User: A glycine with no side chain to cover it lies in a helix among leucines and valines, on an HTH domain-containing protein from Acinetobacter. How does this 94-residue minibinder meet that site?

Target: MKDANDSKTSGTVLARGVETLLAIKSTPVATAKEVQRLVMPDCSIRTVQRYLTELEQLGLVRRHGSGTSGCRYYLDGKAKQLFGV

Starting binder: SEKEIADEVFKILDKAANKGKKVAKDGSEKAVRKNIKKMEKVLKKIKKFKKKYPNFDKIKVSPKYGLLGLVNFLKAMKDVLEEKLEKLIKEAKQ

The two are predicted to dock like this:
Amino acid sequence: MKDANDSKTSGTVLARGVETLLAIKSTPVATAKEVQRLVMPDCSIRTVQRYLTELEQLGLVRRHGSGTSGCRYYLDGKAKQLFGV
Amino acid sequence: SEKEIADEVFKILDKAANKGKKVAKDGSEKAVRKNIKKMEKVLKKIKKFKKKYPNFDKIKVSPKYGLLGLVNFLKAMKDVLEEKLEKLIKEAKQ
């Protein structure tokens, strides 16, 4: 009951962000569907796409490709510099 | 001991990341500047943890990441806020 579950599940920007950046780093073709599968399998694809857009707006990822549903995501230079290993 | 370090560091970093996210979205120059200073204090505290615990970077939080990844996420957010601050300062000089 008083374990870290309620804190981590109710808005853990840190854990979800780190896992998402690591998934993007480690996946040659990082689409929203692949991030969903690796990081947020219980979230809808729309929720995953929204989260990826927030990371893009923060400058931590960049998007490439035509259309939003088929886009590939890459680490931004800032996240690349810190997560590059 | 490693679990206690991981739990404490996670709480500190998570709180800072949540505030950073809100400030990055719609923060004023004052709010952004204040949040950057808070992140600097957090990172200094983490630096002390690293000196005290030489295996800090190898401490895992989950099978996929550890304390190093969490610290790097906060550093990346701080860099974003610094860029935002520079933009806000330029706008205020007009």
């Amino acid at each position: 009951m008083k374990d870290a579950n309620d804190s981590k599940t109710s808005g853990t920007v840190l854990a979800r962000g780190v896992e998402t950046l690591l998934a993007i780093k480690s996946t040659p073709v990082a689409t929203a569907k692949e991030v969903q599968r690796l990081v947020m399998p219980d979230c809808s694809i729309r929720t995953v796409q929204r989260y990826l857009t927030e990371l893009e707006q923060l400058g931590l990822v960049r998007r490439h490709g035509s259309g939003t549903s088929g886009c590939r995501y890459y680490l931004d230079g800032k996240a690349k510099q810190l997560f590059g290993v | 001991s490693e679990k206690e370090i991981a739990d404490e560091v996670f709480k500190i970093l998570d709180k800072a990341a949540n505030k950073g996210k809100k400030v990055a979205k719609d923060g004023s120059e004052k709010a952004v500047r204040k949040n950057i200073k808070k992140m600097e204090k957090v990172l200094k505290k983490i630096k002390k943890f690293k000196k005290k615990y030489p295996n800090f970077d190898k401490i895992k939080v989950s099978p996929k990441y550890g304390l190093l990844g969490l610290v790097n996420f906060l550093k990346a957010m701080k860099d974003v806020l610094e860029e935002k601050l520079e933009k806000l300062i330029k706008e205020a000089k007009q």

Reply: All structures and binding effects here are computed predictions, not experimental measurements. The glycine is target Gly17, and binder Phe73 lies against it and the surrounding Val13, Leu14, Val18, Leu21 and Leu60. From the same third helix, binder Asn72 hydrogen-bonds to the backbone of target Leu82. In the binder's first helix, Lys21 forms a salt bridge with target Glu54, while a loop brings Tyr65 against target Val18 and Glu19.

User: Taking that as the running best, can you tell me whether p.Ala76Leu damages the interface?

Reply: No, binding likely holds. Alanine, in the binder's third helix, only grazes target Leu60, Ala79 and Leu82. Leucine rests against them and adds Lys78 and Phe83. There seems to be room for a larger nonpolar group, but no clear reward, so the starting design stays.

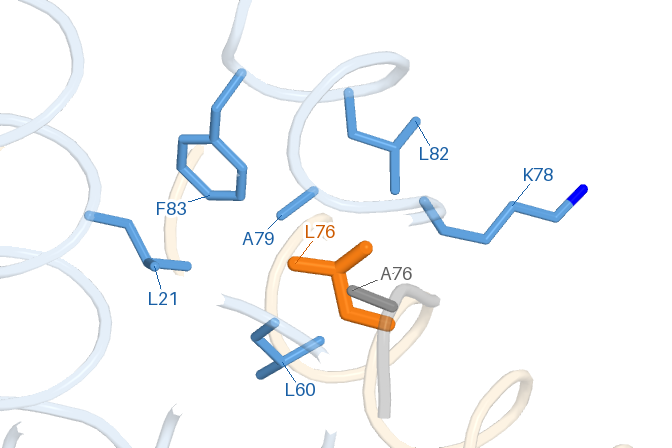
The p.Ala76Leu edit, with the old side chain gray, the new one orange, and target residues including Leu60, Lys78, Ala79, Leu82 and Phe83 blue. Throughout, dashed lines are the polar contacts of just the one model drawn; the text counts only contacts that most of the models share.

User: Does p.Phe73Trp reduce binding to the target?

Reply: No, it increases predicted binding. Tryptophan keeps target Leu14, Gly17, Val18, Leu21 and Leu60, and trades Val13 for Leu55, while binder Val80 loses target Gly59. The broader ring probably fills the space over Gly17 more completely. This design becomes the running best.

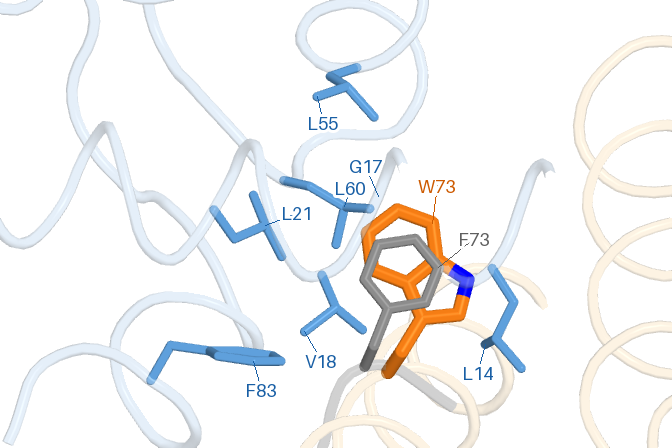
The p.Phe73Trp edit among target Leu14, Gly17, Val18, Leu21, Leu55 and Leu60.

User: Compare p.Ala17Gly with the running best: which binds more tightly?

Reply: Neither; their predicted binding looks equivalent. Binder Ala17, in the first helix, just brushes target Leu14, and glycine has no lasting target contact. Little is lost at the interface, and the edit is set aside.

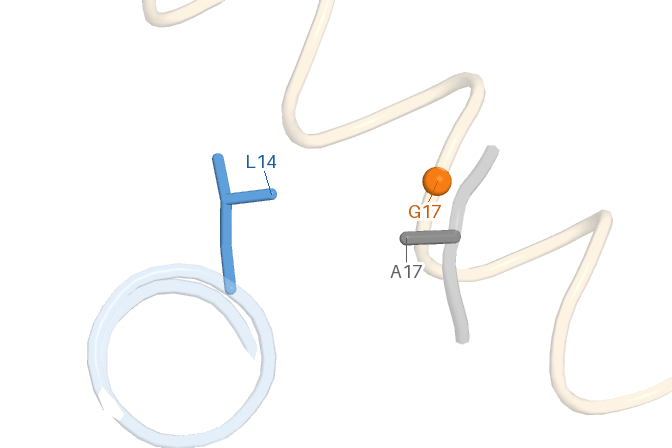
The p.Ala17Gly edit beside target Leu14.

User: Does p.Val42Ala compromise binding relative to the running best?

Reply: No, it is a large predicted improvement, and it is carried forward. Position 42 lies in the binder's second helix, where neither residue steadily touches the target. Elsewhere, binder Asp14 and Asn18 ease away from target Leu14 and Val13, respectively. These contacts don't explain the gain; perhaps the smaller side chain lets the binder's helices settle differently.

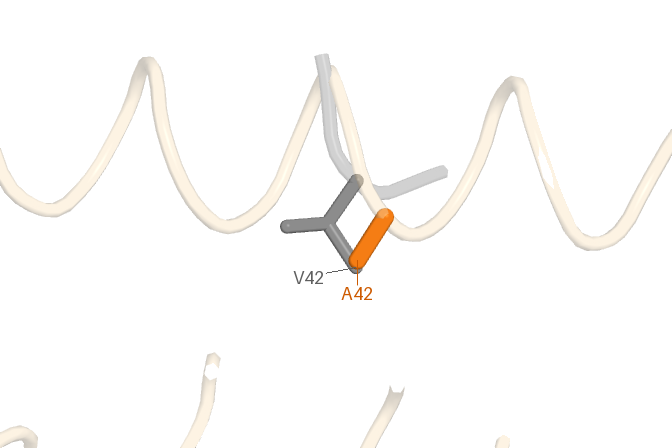
The p.Val42Ala edit, with no target residue near enough to draw.

User: Would you be able to tell me whether p.Asp79Glu damages the interface?

Reply: Yes, binding likely suffers badly. Both acids lie against target Lys78 from the binder's third helix, so the contacts leave the drop unexplained. Glutamate keeps the charge but is a carbon longer, which may position it less well. Asp79 stays.

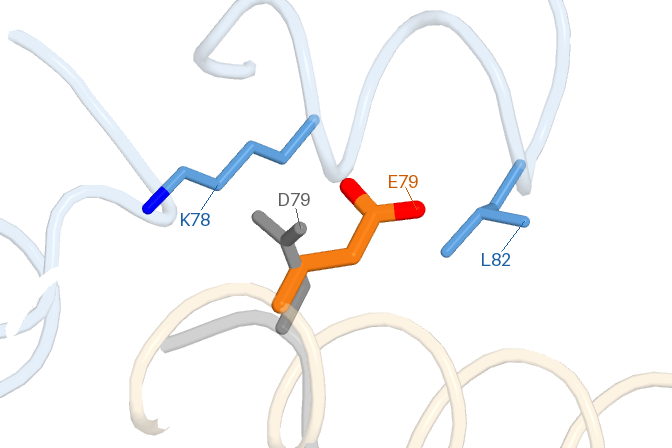
The p.Asp79Glu edit near target Lys78 and Leu82.

User: With Ala42 now in the binder, does p.Ala17Gly reduce binding?

Reply: No, predicted binding increases, and this design becomes the running best. Alanine and glycine both skim target Leu14, and binder Phe10 loses its contact with that leucine, which offers no obvious reason for a gain. The same edit is neutral alongside Val42, so its value may depend on how the binder's helices fit together.

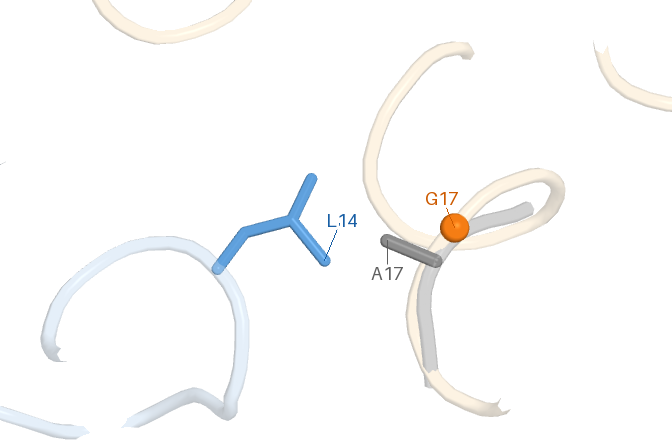
The p.Ala17Gly edit next to target Leu14.

User: Which binds more tightly, the p.Val80Met design or the running best?

Reply: The running best, by a wide predicted margin, so valine stays. From the binder's third helix, Val80 sits against target Leu58 and Leu60. With methionine, the binder cannot be placed reliably, so there are no new contacts to read. A long side chain may not fit where a compact one does.

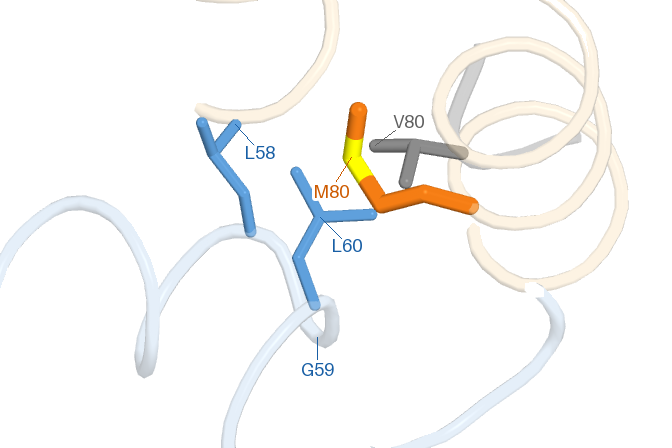
The p.Val80Met edit by target Leu58, Gly59 and Leu60.

User: Does the reversal p.Trp73Phe compromise binding?

Reply: Yes, it is predicted to compromise it severely. Phenylalanine retains target Leu14, Gly17, Val18 and Leu21 and picks up Phe83, but gives up Leu55 and Leu60. Binder Lys21 also lies closer against target Glu54. The smaller ring apparently spans this hydrophobic patch less well, and Trp73 remains.

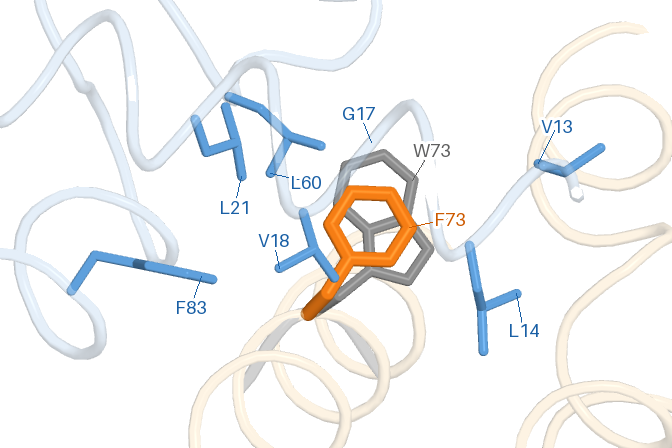
The p.Trp73Phe edit among target Leu14, Gly17, Val18, Leu21 and Phe83.

User: Can you tell me whether p.Asp14Tyr harms the interface?

Reply: Yes, binding likely suffers. Aspartate, in the binder's first helix, hardly reaches target Leu14. Tyrosine leans on Leu14 and Ser10 and hydrogen-bonds to the Ser10 backbone, while binder Lys21 gains target Tyr51. The added contacts don't account for the loss, though the ring's bulk or the missing charge might. The edit is dropped.

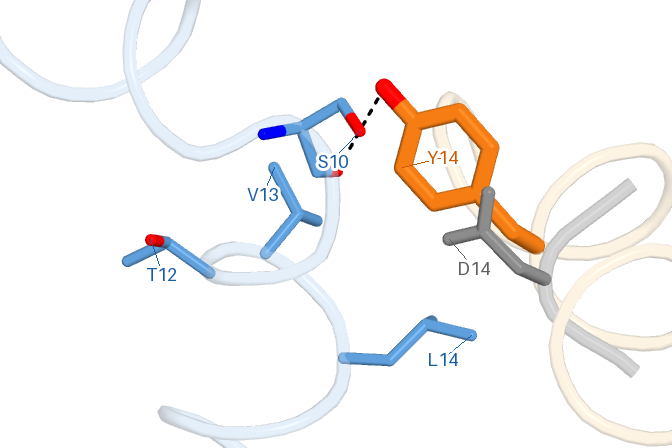
The p.Asp14Tyr edit near target Ser10, Thr12, Val13 and Leu14.

User: Does p.Lys21Met reduce binding to the target?

Reply: No, it is expected to increase it. Lysine pairs with target Glu54 and touches Leu58. Methionine gives up the salt bridge and nestles against Tyr51, Leu55 and Leu58, while binder Met77 loses Leu58. Covering this nonpolar surface is plausibly worth more than a charge pair that competes with water. Met21 joins the running best.

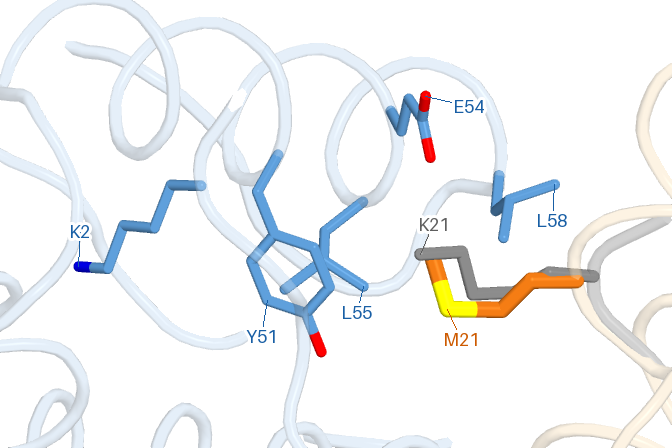
The p.Lys21Met edit facing target Tyr51, Glu54, Leu55 and Leu58.

User: Compare p.Asp14Glu with the running best: which holds the target more tightly?

Reply: Neither; they look equivalent in the predictions. Aspartate makes glancing contact with target Ser10, Gly11 and Leu14, and glutamate only with Leu14. Either acid seems acceptable at this edge of the interface, and the binder keeps Asp14.

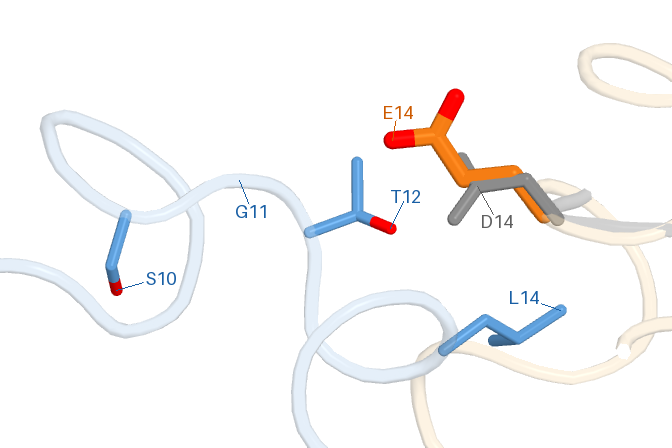
The p.Asp14Glu edit near target Ser10, Gly11, Thr12 and Leu14.

User: Does p.Gly17Ile compromise binding relative to the running best?

Reply: Yes, modelled binding falls sharply. Isoleucine presses on target Leu14, which glycine only skims. Binder Phe10 and Leu13 also gain Leu14, and Phe10 reaches target Thr12. However, binder Met21 loses target Tyr51 and Leu55, and Trp73 loses Leu55 too. The bulk may tilt the binder away from more valuable contacts, so glycine stays.

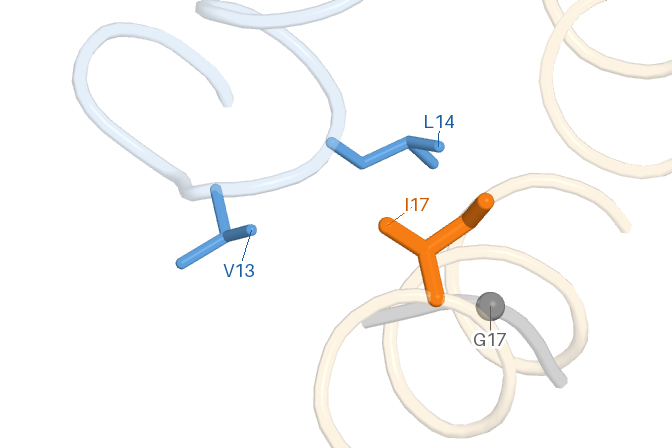
The p.Gly17Ile edit beside target Val13 and Leu14.

User: Could you tell me whether p.Asn18Phe damages the interface?

Reply: Yes, binding likely suffers greatly. Asparagine, in the binder's first helix, lightly touches target Ser10, Val13 and Leu14. Phenylalanine settles on Leu14, as does binder Leu13. The contacts give no clear cause, although a large ring could disturb how this helix lies. Asn18 is retained.

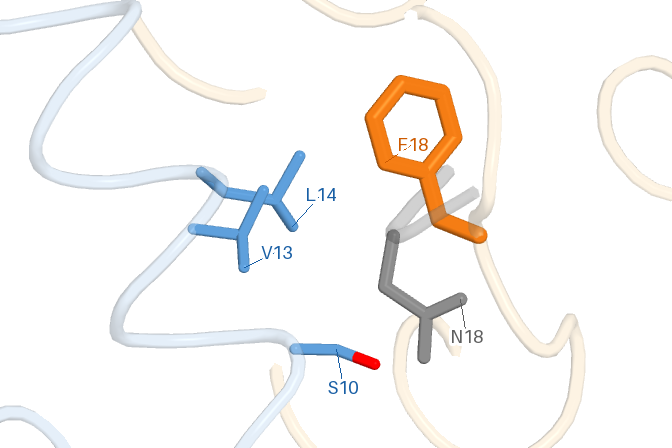
The p.Asn18Phe edit near target Ser10, Val13 and Leu14.

User: Does p.Gly69Phe reduce binding?

Reply: Yes, it greatly reduces predicted binding. Glycine, in the binder's third helix, scarcely meets target Val18 and Phe83. Phenylalanine engages Leu22 and Phe83, and binder Met21 gains target Glu54. But in the binder's loop, Lys64 loses its packing and salt bridge with target Glu19, and Tyr65 loses target Ala15. The ring may wedge that loop away, and it is not kept.

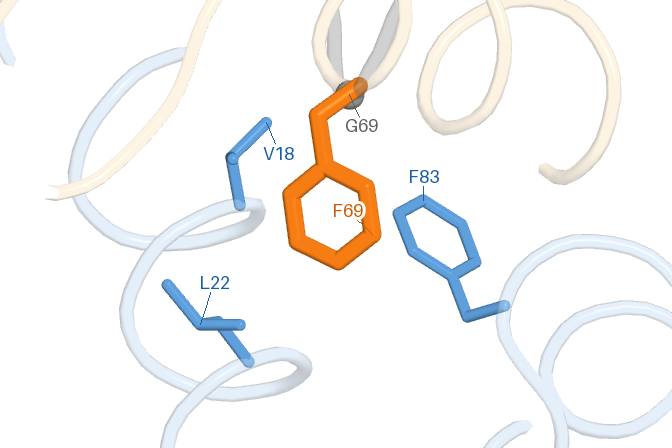
The p.Gly69Phe edit by target Val18, Leu22 and Phe83.

User: Between p.Met21Val and the running best, which binds more tightly?

Reply: The running best is predicted to, so Met21 stays. Methionine spans target Tyr51, Leu55 and Leu58, whereas valine reaches only Leu58, which binder Met77 also regains. Being nonpolar is apparently not enough here: the side chain also needs length.

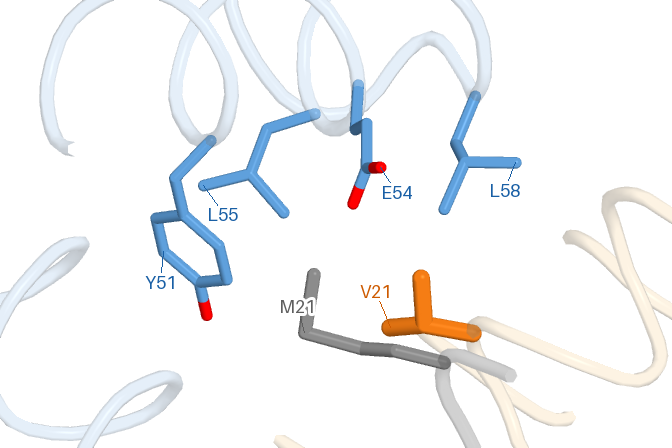
The p.Met21Val edit facing target Tyr51, Glu54, Leu55 and Leu58.

User: Does p.Lys75Pro compromise binding?

Reply: Yes, the predicted loss is large. Lysine lies along target Leu82, while the proline design has no dependable bound arrangement. Proline lacks the backbone hydrogen that a helix uses for bonding, so it probably distorts the third helix, which carries much of the interface. The binder keeps Lys75.

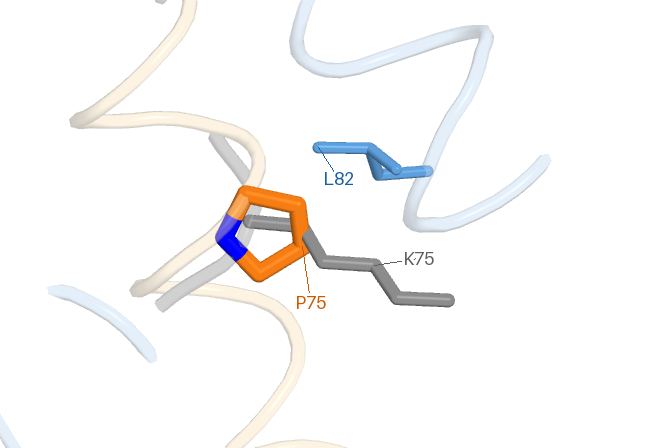
The p.Lys75Pro edit beside target Leu82.

User: Can you say whether p.Ala76Asp damages the interface?

Reply: Yes, binding likely suffers heavily. In the running best, Ala76 touches target Lys78; with aspartate, the binder's placement is too uncertain to assign contacts. Despite that nearby positive charge, burying an acid near target Leu60 and Leu82 is probably costly. The edit is discarded.

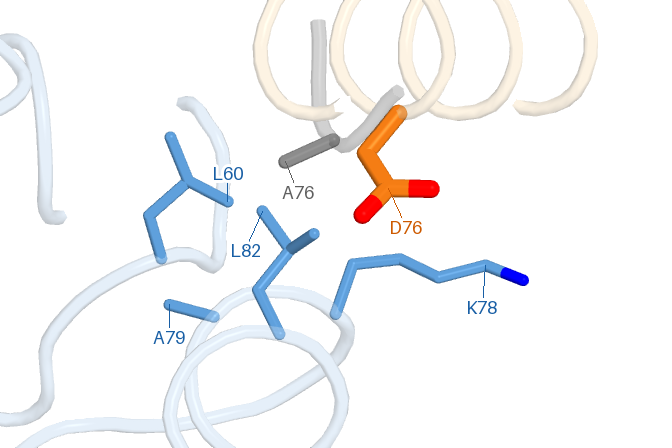
The p.Ala76Asp edit among target Leu60, Lys78, Ala79 and Leu82.

User: Does p.Ala76Gln reduce binding to the target?

Reply: Yes, computed binding drops steeply. Glutamine extends beyond target Lys78 to Leu60, Ala79 and Leu82, and hydrogen-bonds to the Ala79 backbone. Binder Asp79 gains a salt bridge with target Lys78 and binder Phe10 meets target Thr9, while binder Lys75 loses Leu82. Since leucine is tolerated here, albeit in the starting design, polarity seems a likelier problem than size. Alanine stays.

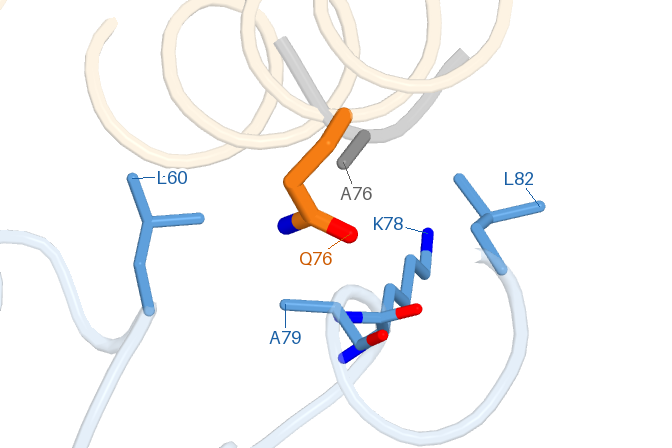
The p.Ala76Gln edit among target Leu60, Lys78, Ala79 and Leu82.

User: With Met21 in the binder, compare p.Trp73Phe with the running best: which binds more tightly?

Reply: The running best does in the predictions, and it keeps Trp73. Phenylalanine again exchanges target Leu55 and Leu60 for Phe83. Binder Phe10, Met21 and Met77 gain target Thr12, Val13 and Leu58, respectively, while binder Lys75 loses target Leu82. Those adjustments seem unable to replace tryptophan's reach.

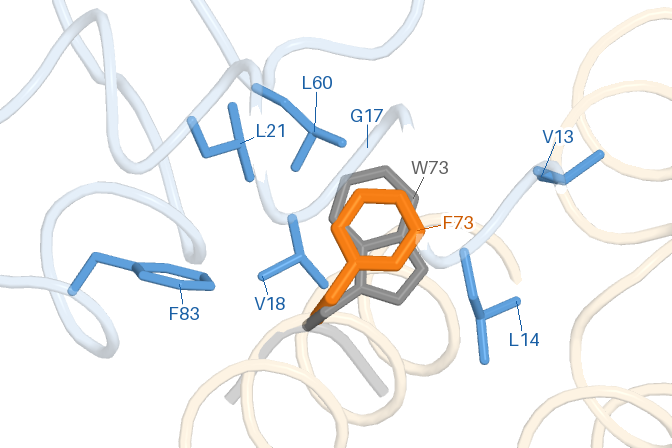
The p.Trp73Phe edit with target Val13, Leu14, Gly17, Val18, Leu21, Leu60 and Phe83.

User: Which design comes out best overall?

Reply: The one carrying p.Ala17Gly/p.Lys21Met/p.Val42Ala/p.Phe73Trp. It is predicted to bind far better than the starting design, and its interface is modelled with confidence.

Final binder: SEKEIADEVFKILDKAGNKGMKVAKDGSEKAVRKNIKKMEKALKKIKKFKKKYPNFDKIKVSPKYGLLGLVNWLKAMKDVLEEKLEKLIKEAKQ

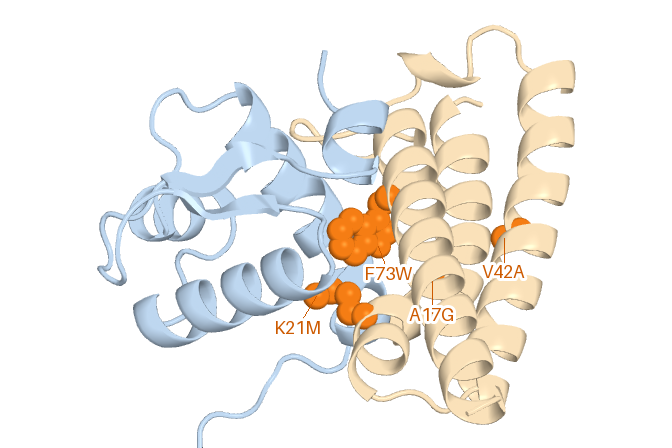
The whole final complex, with the target pale blue, the binder pale orange and side chains that differ from the start as orange spheres.

User: What does this target want from a binder?

Reply: The predictions favor tryptophan at binder position 73, covering target Gly17 and reaching Leu55 and Leu60, and a long nonpolar methionine at 21, against target Tyr51, Leu55 and Leu58. Along the binder's third helix, they favor a nonpolar residue at 76, aspartate over glutamate at 79 and valine over methionine at 80. Small residues matter too: glycine at 69, alanine at 42 away from the interface and, with that alanine present, glycine at 17.

Around this core, binder Lys25 and Lys64 form modelled salt bridges with target Glu54 and Glu19, binder Tyr65 rests on target Ala15, Val18 and Glu19, and binder Asn72 bonds to the target backbone, though no edit tests these positions.

The predictions disfavor bulky residues at binder positions 14, 17, 18 and 69, a short side chain at 21, polar groups at 76 and proline at 75. Extra contacts at the rim, especially with target Leu14, are a poor guide; the favored designs keep Trp73 and Met21 seated on the hydrophobic patch.